# Fitting a minibinder to 4-carboxymuconolactone decarboxylase

This site on bacterial 4-carboxymuconolactone decarboxylase mixes oily side chains with charged and polar groups. That poses a chemical problem: covering oily surface is generally favorable, but covering a polar group strips away its water, a cost that new hydrogen bonds must repay.

The target sequence: MSSEKYEKGLEIRRRVLGDDYVNRSIENANDFNQPLQELVTEYCWGHVWGREGLSMQERSMINLAMISALNRPHELKLHIRGALRNGLSQEQIREVLLQVGIYCGVPAAVDSFRIAREAFAEAEEGM

The starting binder, a helical protein of 81 residues: SLEELREEIEELLEEMESAANAPDAGLRLYAGLSRLSQMALAAGNKEAQDKLSEAAFKVYEGEYDAEEAFEVLRERKEALQ

The predicted pose of the binder on its target:
């Protein structure tokens, strides 16, 4: 039995990350990662992303900055693809990463630009 | 430091030996791998940072079970000896 916040979180997750990714995530779920997936879906997506105080695009920009600063390349690539789906332009993503370079360090930003270029290329290929 | 990273890897392995069947084991492992990745970054060990962050992502995605993640931890501990 899923909670109301879980179901709302799943809806937002699909909107931002896309149905194909979410479907594969559900198919890959196992007993080990299922509680983690439920926690993230309910609290990250349902409770925080679902708040009205910031738009989905504004939340994507903030999220890209935080993930870039934490140097999480796989999550960054996933969320750059999600930001494009969520309506951010490549130029807007570039501006976010430039801000990261100023406040969090140029080496982190350089790595994030490489990852963004990969994500942009993959999105243009339709992959 | 690298010695602190090695000690923290060992502590996570020990925690997971006793808690592998707990309902929140995946959450604990994900959080631990993520924290160790940040410690590796702070210590300047890019190889460890890359491997630990990848393992955290694979645990999150369901690609890794507990034993696959434990193998990464053991490999990183051995690499730091």
């Amino acid at each position: 039995m899923s909670s109301e916040k879980y179901e709302k979180g799943l809806e937002i997750r699909r909107r931002v990350l896309g149905d194909d990714y979410v479907n594969r995530s559900i198919e890959n779920a196992n007993d080990f990662n299922q509680p983690l997936q439920e926690l993230v879906t309910e609290y990250c997506w349902g409770h925080v992303w679902g708040r009205e105080g910031l738009s989905m695009q504004e939340r994507s920009m903030i999220n890209l900055a935080m993930i870039s600063a934490l140097n999480r390349p796989h999550e960054l690539k996933l969320h750059i693809r999600g930001a494009l789906r969520n309506g951010l332009s490549q130029e807007q993503i570039r501006e976010v990463l430039l801000q990261v370079g100023i406040y969090c360090g140029v080496p982190a930003a350089v790595d994030s630009f490489r990852i963004a270029r990969e994500a942009f290329a993959e999105a243009e290929e339709g992959m | 430091s690298l010695e602190e990273l090695r000690e923290e890897i060992e502590e996570l392995l020990e925690e997971m030996e006793s808690a592998a069947n707990a309902p929140d084991a995946g959450l604990r492992l994900y959080a631990g791998l993520s924290r160790l990745s940040q410690m590796a970054l702070a210590a300047g060990n890019k190889e460890a940072q890359d491997k630990l962050s990848e393992a955290a992502f694979k645990v999150y995605e369901g690609e890794y079970d507990a034993e696959e993640a434990f193998e990464v931890l053991r490999e990183r501990k051995e690499a730091l000896q």

All structures and changes in binding described here are computed predictions, not measurements. Each mutant is made from the best design so far and compared with it, and mutations always refer to the binder.

## 1. Gly26Ala and Leu27Ile

Would Gly26Ala and Leu27Ile, both in helix 2, be worth keeping?

Result: Yes, predicted binding improves, and both carry forward.

Gly26 only grazes the target's Phe32 and Leu36, whereas alanine rests against both. Ile27 keeps leucine's contact with target Leu39 and adds Pro35 and Leu36. Fuller coverage of this oily patch probably helps, though neither mutation is tested alone.

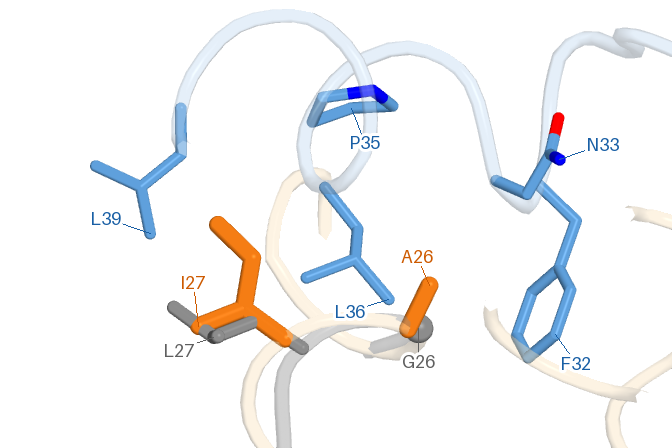
Gly26Ala and Leu27Ile by target Phe32, Pro35, Leu36 and Leu39, with old side chains gray, new ones orange and target residues blue. Dashes in these pictures mark polar contacts in a single prediction; the discussion ignores those that don't recur across predictions.

## 2. Ser53Tyr

Would Ser53Tyr, in helix 3, help or hurt the interaction?

Result: It is predicted to help, and joins the best design so far.

Serine touches only the target's Arg72. Tyrosine lies along Arg72, Pro73, His74 and Glu75, hydrogen bonding to Glu75 and the His74 backbone. A broad ring with a polar tip seems to suit this stretch. Elsewhere, binder Tyr30 replaces Ser34 as a hydrogen bond partner for target Arg72, and binder Glu54 gains a bond to His74.

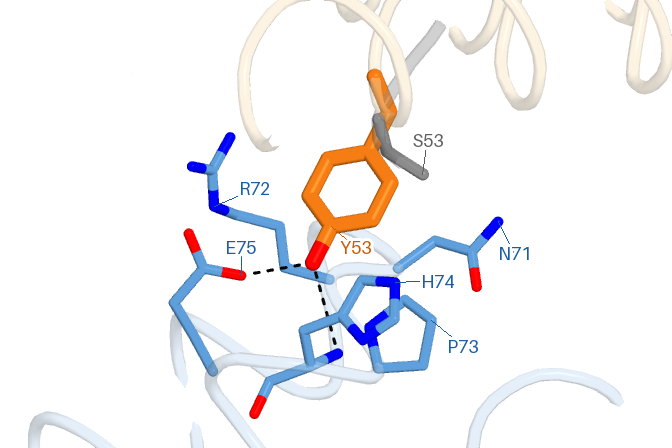
Ser53Tyr beside target Arg72, Pro73, His74 and Glu75.

## 3. Pro23Met and Leu29Trp

Could Pro23Met, in a loop, and Leu29Trp, in helix 2, give the binder a tighter hold?

Result: No, the predicted hold is far looser.

Pro23 originally brushes the target's Pro35, and Leu29 sits against its Phe32. The mutant cannot be placed reliably, so contacts offer no explanation. Tryptophan's bulk or the loss of proline's rigidity could be responsible.

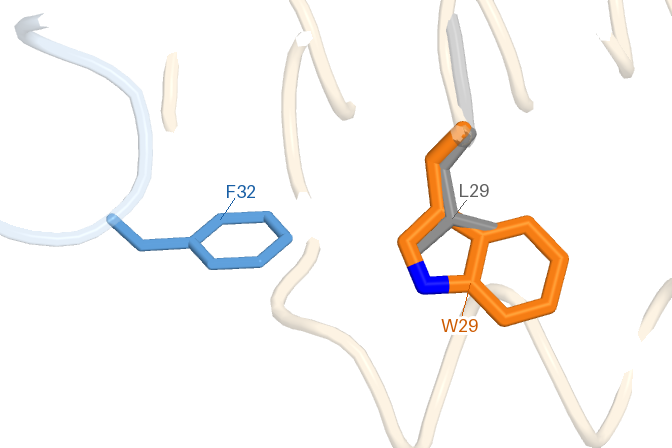
Leu29Trp beside target Phe32.

## 4. Tyr60Trp and Ala66Leu

Are Tyr60Trp, in helix 3, and Ala66Leu, in helix 4, worth adopting?

Result: No, computed binding declines.

Tryptophan keeps tyrosine's contacts with target Leu36, Gln37 and Val40 but loses its hydrogen bond to Arg13. Leu66, like alanine, touches target Phe32. Binder Val59 loses Phe32, and binder Glu61 its bond to target Tyr21. The lost bonds may matter, but either mutation could be at fault.

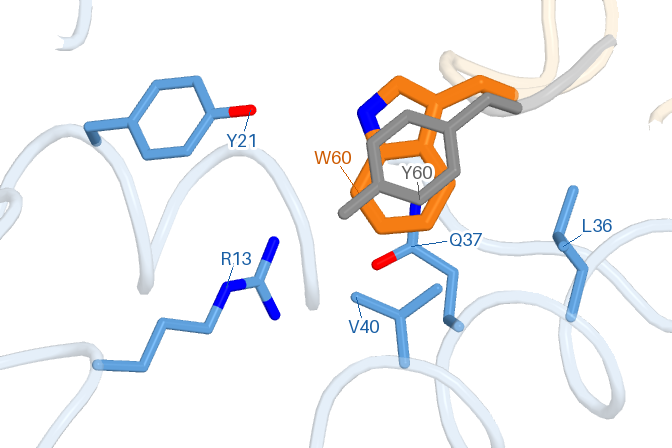
Tyr60Trp among target Arg13, Tyr21, Leu36, Gln37 and Val40.

## 5. Gln38Met

Does Gln38Met, in helix 2, help or hurt?

Result: It hurts predicted binding badly.

Gln38 lies against the target's Leu70 and hydrogen bonds to its backbone. Methionine is similar in length but lacks the amide, which may be why no dependable binding position emerges.

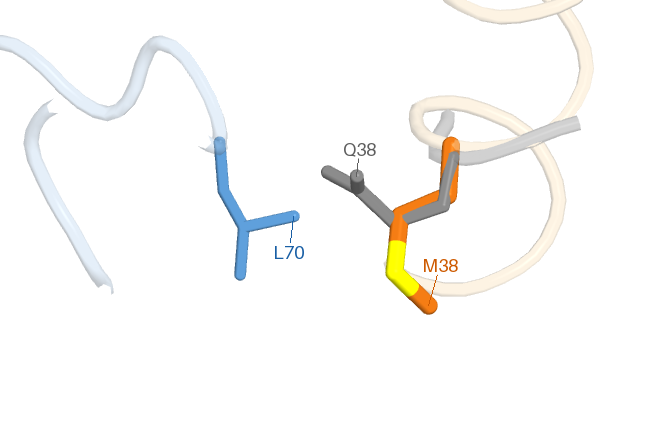
Gln38Met beside target Leu70.

## 6. Gln49Gly and Phe57Glu

Could Gln49Gly and Phe57Glu, both in helix 3, tighten the grip?

Result: No, the modelled grip is much weaker.

Gln49 hydrogen bonds to the target's Asn71, and Phe57 covers its His74 and Glu75. The mutant's placement is uncertain. Glycine removes a bonding side chain and may loosen the helix, while glutamate could repel Glu75.

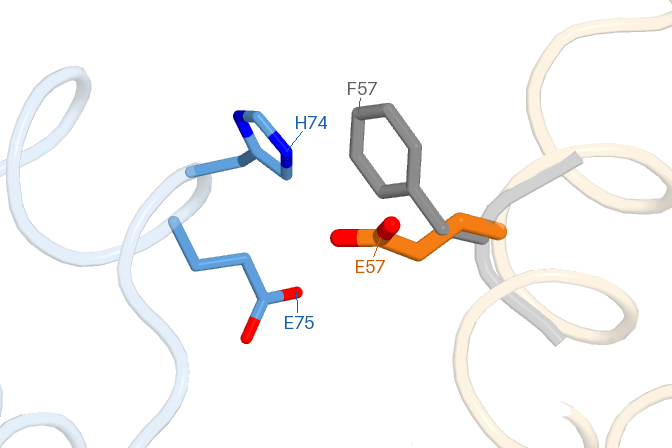
Phe57Glu beside target His74 and Glu75.

## 7. Ser34Tyr and Tyr60His

Would Ser34Tyr, in helix 2, be worth keeping together with Tyr60His?

Result: No, predicted binding falls sharply.

Ser34 scarcely reaches target Arg72, while Tyr60 bonds to target Arg13 and covers Leu36, Gln37 and Val40. Without a trustworthy model of the new complex, crowding at position 34 and lost reach at 60 are only guesses.

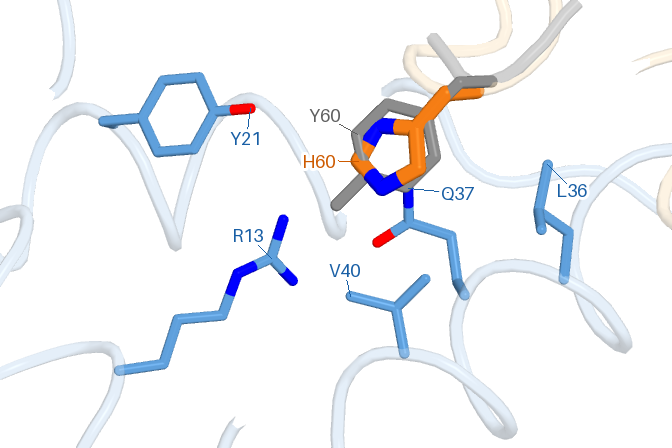
Tyr60His among target Arg13, Leu36, Gln37 and Val40.

## 8. Leu41His

Would Leu41His, in helix 2, help or hurt?

Result: It is expected to hurt.

Leucine leans on the target's Leu70, but histidine only skims Asn71. Binder Gln49 also loses its hydrogen bonds to Asn71, suggesting that the polar ring disturbs its neighbor.

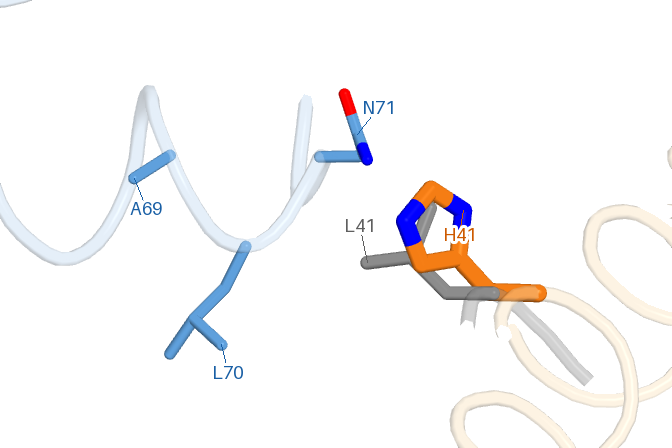
Leu41His near target Ala69, Leu70 and Asn71.

## 9. Tyr53Phe

Could Tyr53Phe give a firmer hold?

Result: No, the computed hold is far looser.

The mutation removes only the hydroxyl through which Tyr53 bonds to target Glu75 and the His74 backbone, yet the binder can no longer be positioned with confidence. A ring alone apparently does not satisfy this polar stretch.

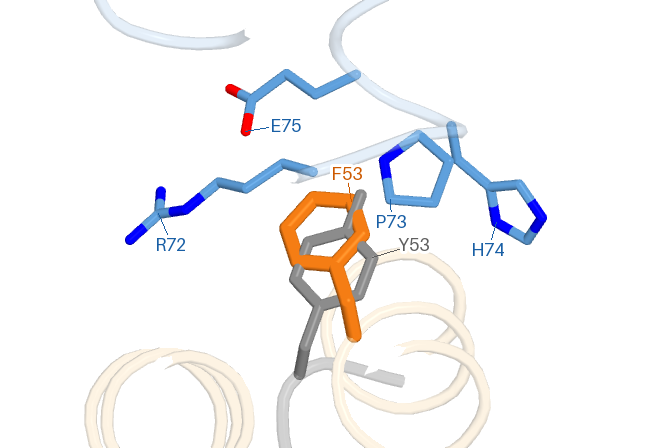
Tyr53Phe beside target Arg72, Pro73, His74 and Glu75.

## 10. Val59Gln

Is Val59Gln, in helix 3, worth adopting?

Result: No, predicted binding drops steeply.

Glutamine still touches target Phe32, as valine does. Small shifts elsewhere go both ways, including binder Leu41 leaving target Leu70, so contacts do not explain so large a drop. Placing an amide in oily surroundings may be costly.

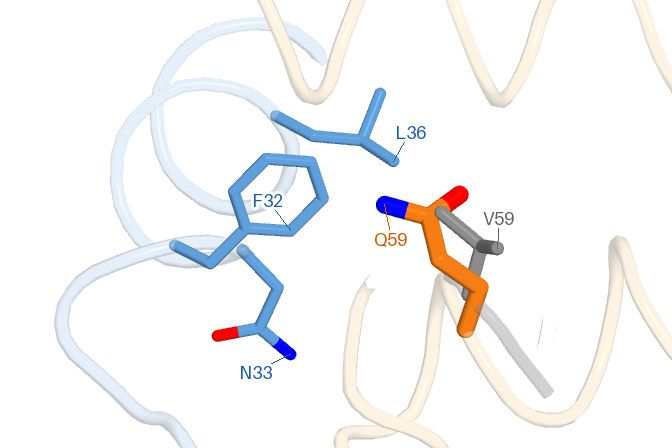
Val59Gln near target Phe32, Asn33 and Leu36.

## 11. Phe57Ile

Does Phe57Ile help or hurt the interaction?

Result: It hurts, according to the prediction.

Both side chains meet the target's His74 and Glu75. New hydrogen bonds form nearby, but binder Gln49 loses its bonds to target Asn71, and binder Leu41 slips off Leu70. The flat ring may seat the helix better than a branched side chain does.

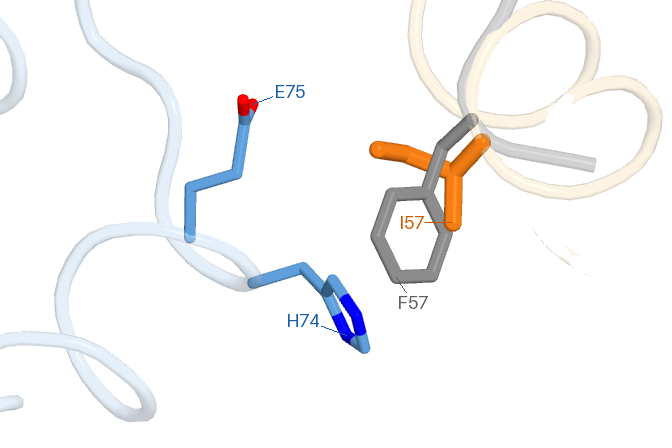
Phe57Ile beside target His74 and Glu75.

## 12. Tyr60Val

Could Tyr60Val strengthen the binder's hold?

Result: No, a looser hold is predicted.

The backbone at position 60 still bonds to target Asn33 and Gln37. Valine's short side chain keeps Leu36 but gives up the packing against Gln37 and Val40 and the bond to Arg13. Binder Gly62 also loses its backbone bond to target Asn30. Tyrosine's reach and hydroxyl both seem useful.

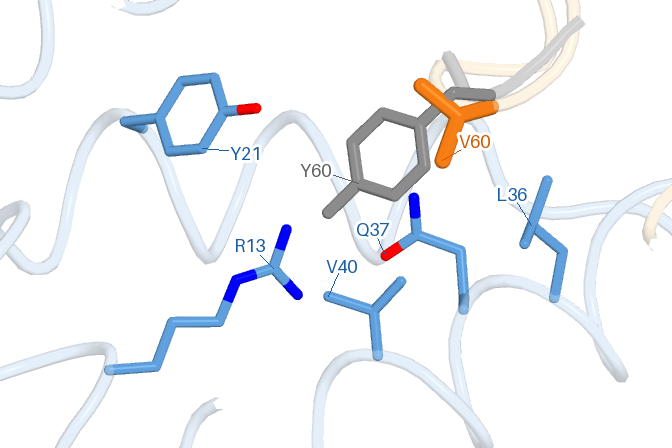
Tyr60Val among target Arg13, Leu36, Gln37 and Val40.

## 13. Val59Ala

Would Val59Ala be worth keeping?

Result: No, modelled binding weakens.

Alanine loses target Phe32 and only brushes Asn33, while binder Leu41 and Gln49 lose contacts with target Leu70 and Asn71. Taken with Val59Gln, this suggests that position 59 needs some nonpolar bulk.

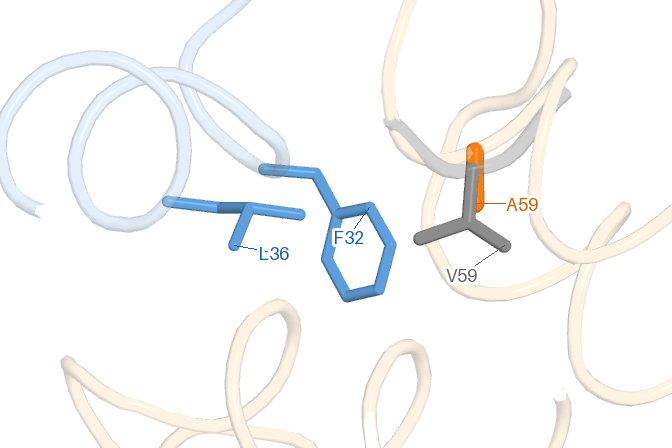
Val59Ala near target Phe32 and Leu36.

## 14. Ser34Asn and Gln49His

Would Ser34Asn and Gln49His together help or hurt?

Result: They help predicted binding, and both carry forward.

Asn34 hydrogen bonds to target Arg72, which the shorter serine hardly reaches. His49 preserves glutamine's bonds to the side chain and backbone of target Asn71. The new bond is a plausible source of the gain, though the mutations are not separated. Binder Leu41 and Val59 lose their packing against the target, so those contacts appear dispensable here.

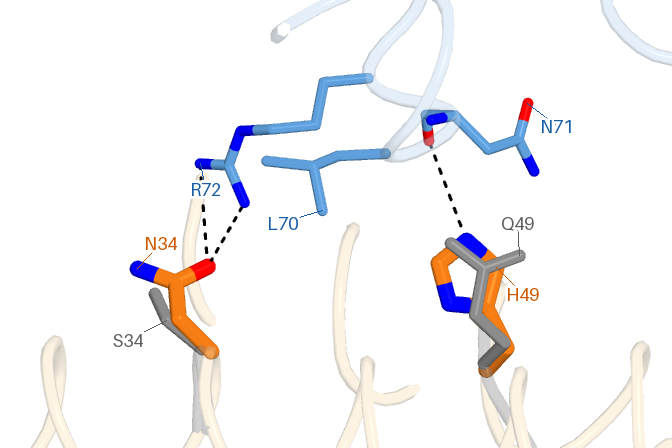
Ser34Asn and Gln49His by target Leu70, Asn71 and Arg72.

## 15. Asp65Met

Could Asp65Met, in the loop before helix 4, tighten the hold?

Result: Yes, the predicted hold is tighter, making this the best design so far.

Aspartate makes only glancing contact with target Phe32, whereas methionine settles against the ring. A flexible, nonpolar side chain is probably a better neighbor for it than a charge.

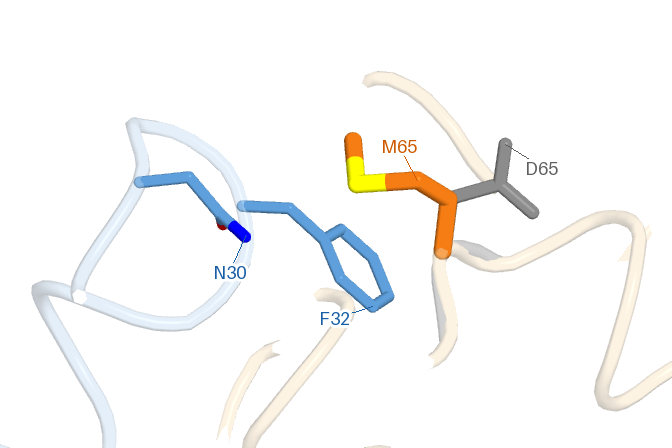
Asp65Met near target Asn30 and Phe32.

## 16. Ile27Asp

Is Ile27Asp worth adopting?

Result: No, computed binding declines greatly.

Ile27 nestles against the target's Pro35, Leu36 and Leu39, and the mutant finds no reliable placement. Aspartate would likely have to shed water here with no polar partner in return.

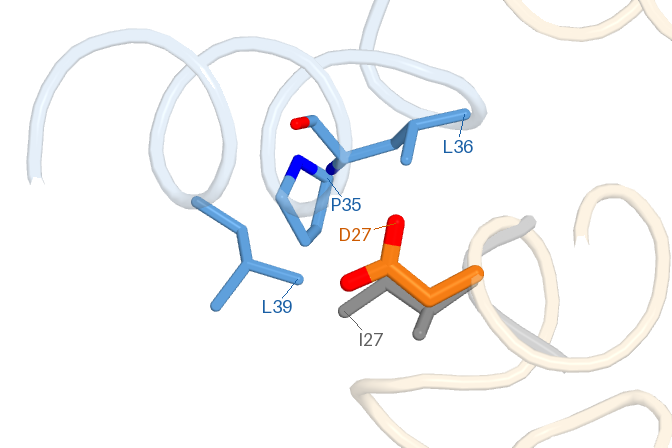
Ile27Asp, laid onto the earlier design's pose, by target Pro35, Leu36 and Leu39.

## 17. Ala26Asn and Tyr60Trp

Do Ala26Asn and Tyr60Trp help or hurt?

Result: They are predicted to hurt severely.

Beforehand, Ala26 touches target Phe32 and Tyr60 bonds to target Arg13. The new complex is too uncertain to read. Asparagine brings a larger, polar group to an oily spot, but tryptophan also appears in the unfavorable mutant 4, so both may contribute.

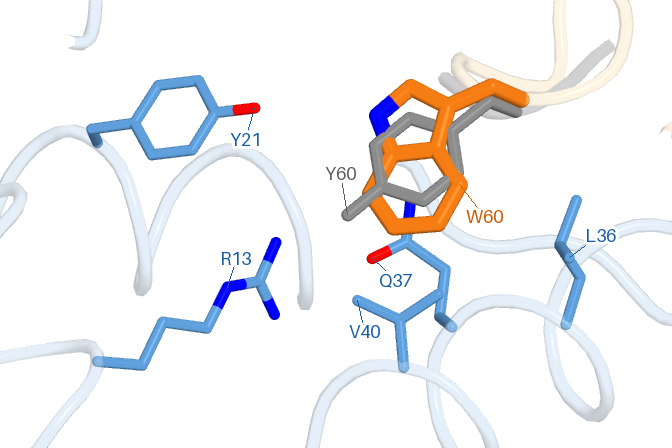
Tyr60Trp among target Arg13, Tyr21, Leu36, Gln37 and Val40.

## 18. Tyr53Gly

Could Tyr53Gly give a tighter grip?

Result: No, a far looser grip is expected.

Tyrosine's contacts from target Arg72 to Glu75 give way to a backbone hydrogen bond to Arg72. Binder Tyr30 and Gln38 lose their bonds to target Arg72 and Leu70, although binder His49 gains one to the Leu70 backbone. The tyrosine seems to steady the surrounding interface.

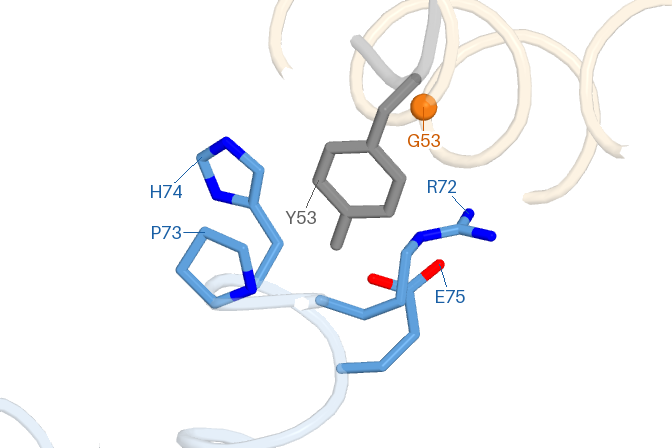
Tyr53Gly beside target Arg72, Pro73, His74 and Glu75.

## What this target wants

The best design overall is mutant 15, which carries Gly26Ala, Leu27Ile, Ser34Asn, Gln49His, Ser53Tyr and Asp65Met. It is predicted to bind far better than the starting binder, and its interface is modelled with confidence.

Its sequence: SLEELREEIEELLEEMESAANAPDAAIRLYAGLNRLSQMALAAGNKEAHDKLYEAAFKVYEGEYMAEEAFEVLRERKEALQ

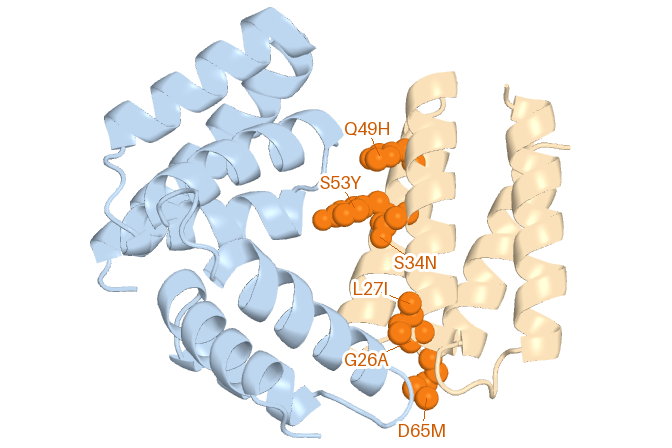
The final complex, with the target pale blue, the binder pale orange and side chains that differ from the start as orange spheres.

Over the target's Phe32, Pro35, Leu36 and Leu39, the predictions favor nonpolar binder residues: alanine at 26, isoleucine at 27 and methionine at 65. Along the target's Leu70 to Glu75, they favor hydrogen bonding side chains, namely the binder's Tyr30, Asn34, Gln38, His49, Glu54 and especially Tyr53, with the ring of Phe57 alongside. Binder Tyr60 serves both chemistries, covering target Leu36 and Val40 while bonding to Arg13.

The predictions argue against putting a negative charge at 27, removing the amide at 38 or the hydroxyl at 53, and shrinking the aromatic residues at 53, 57 and 60. They also favor keeping the binder's nonpolar Leu41 and Val59, even though neither packs against the target in the final model.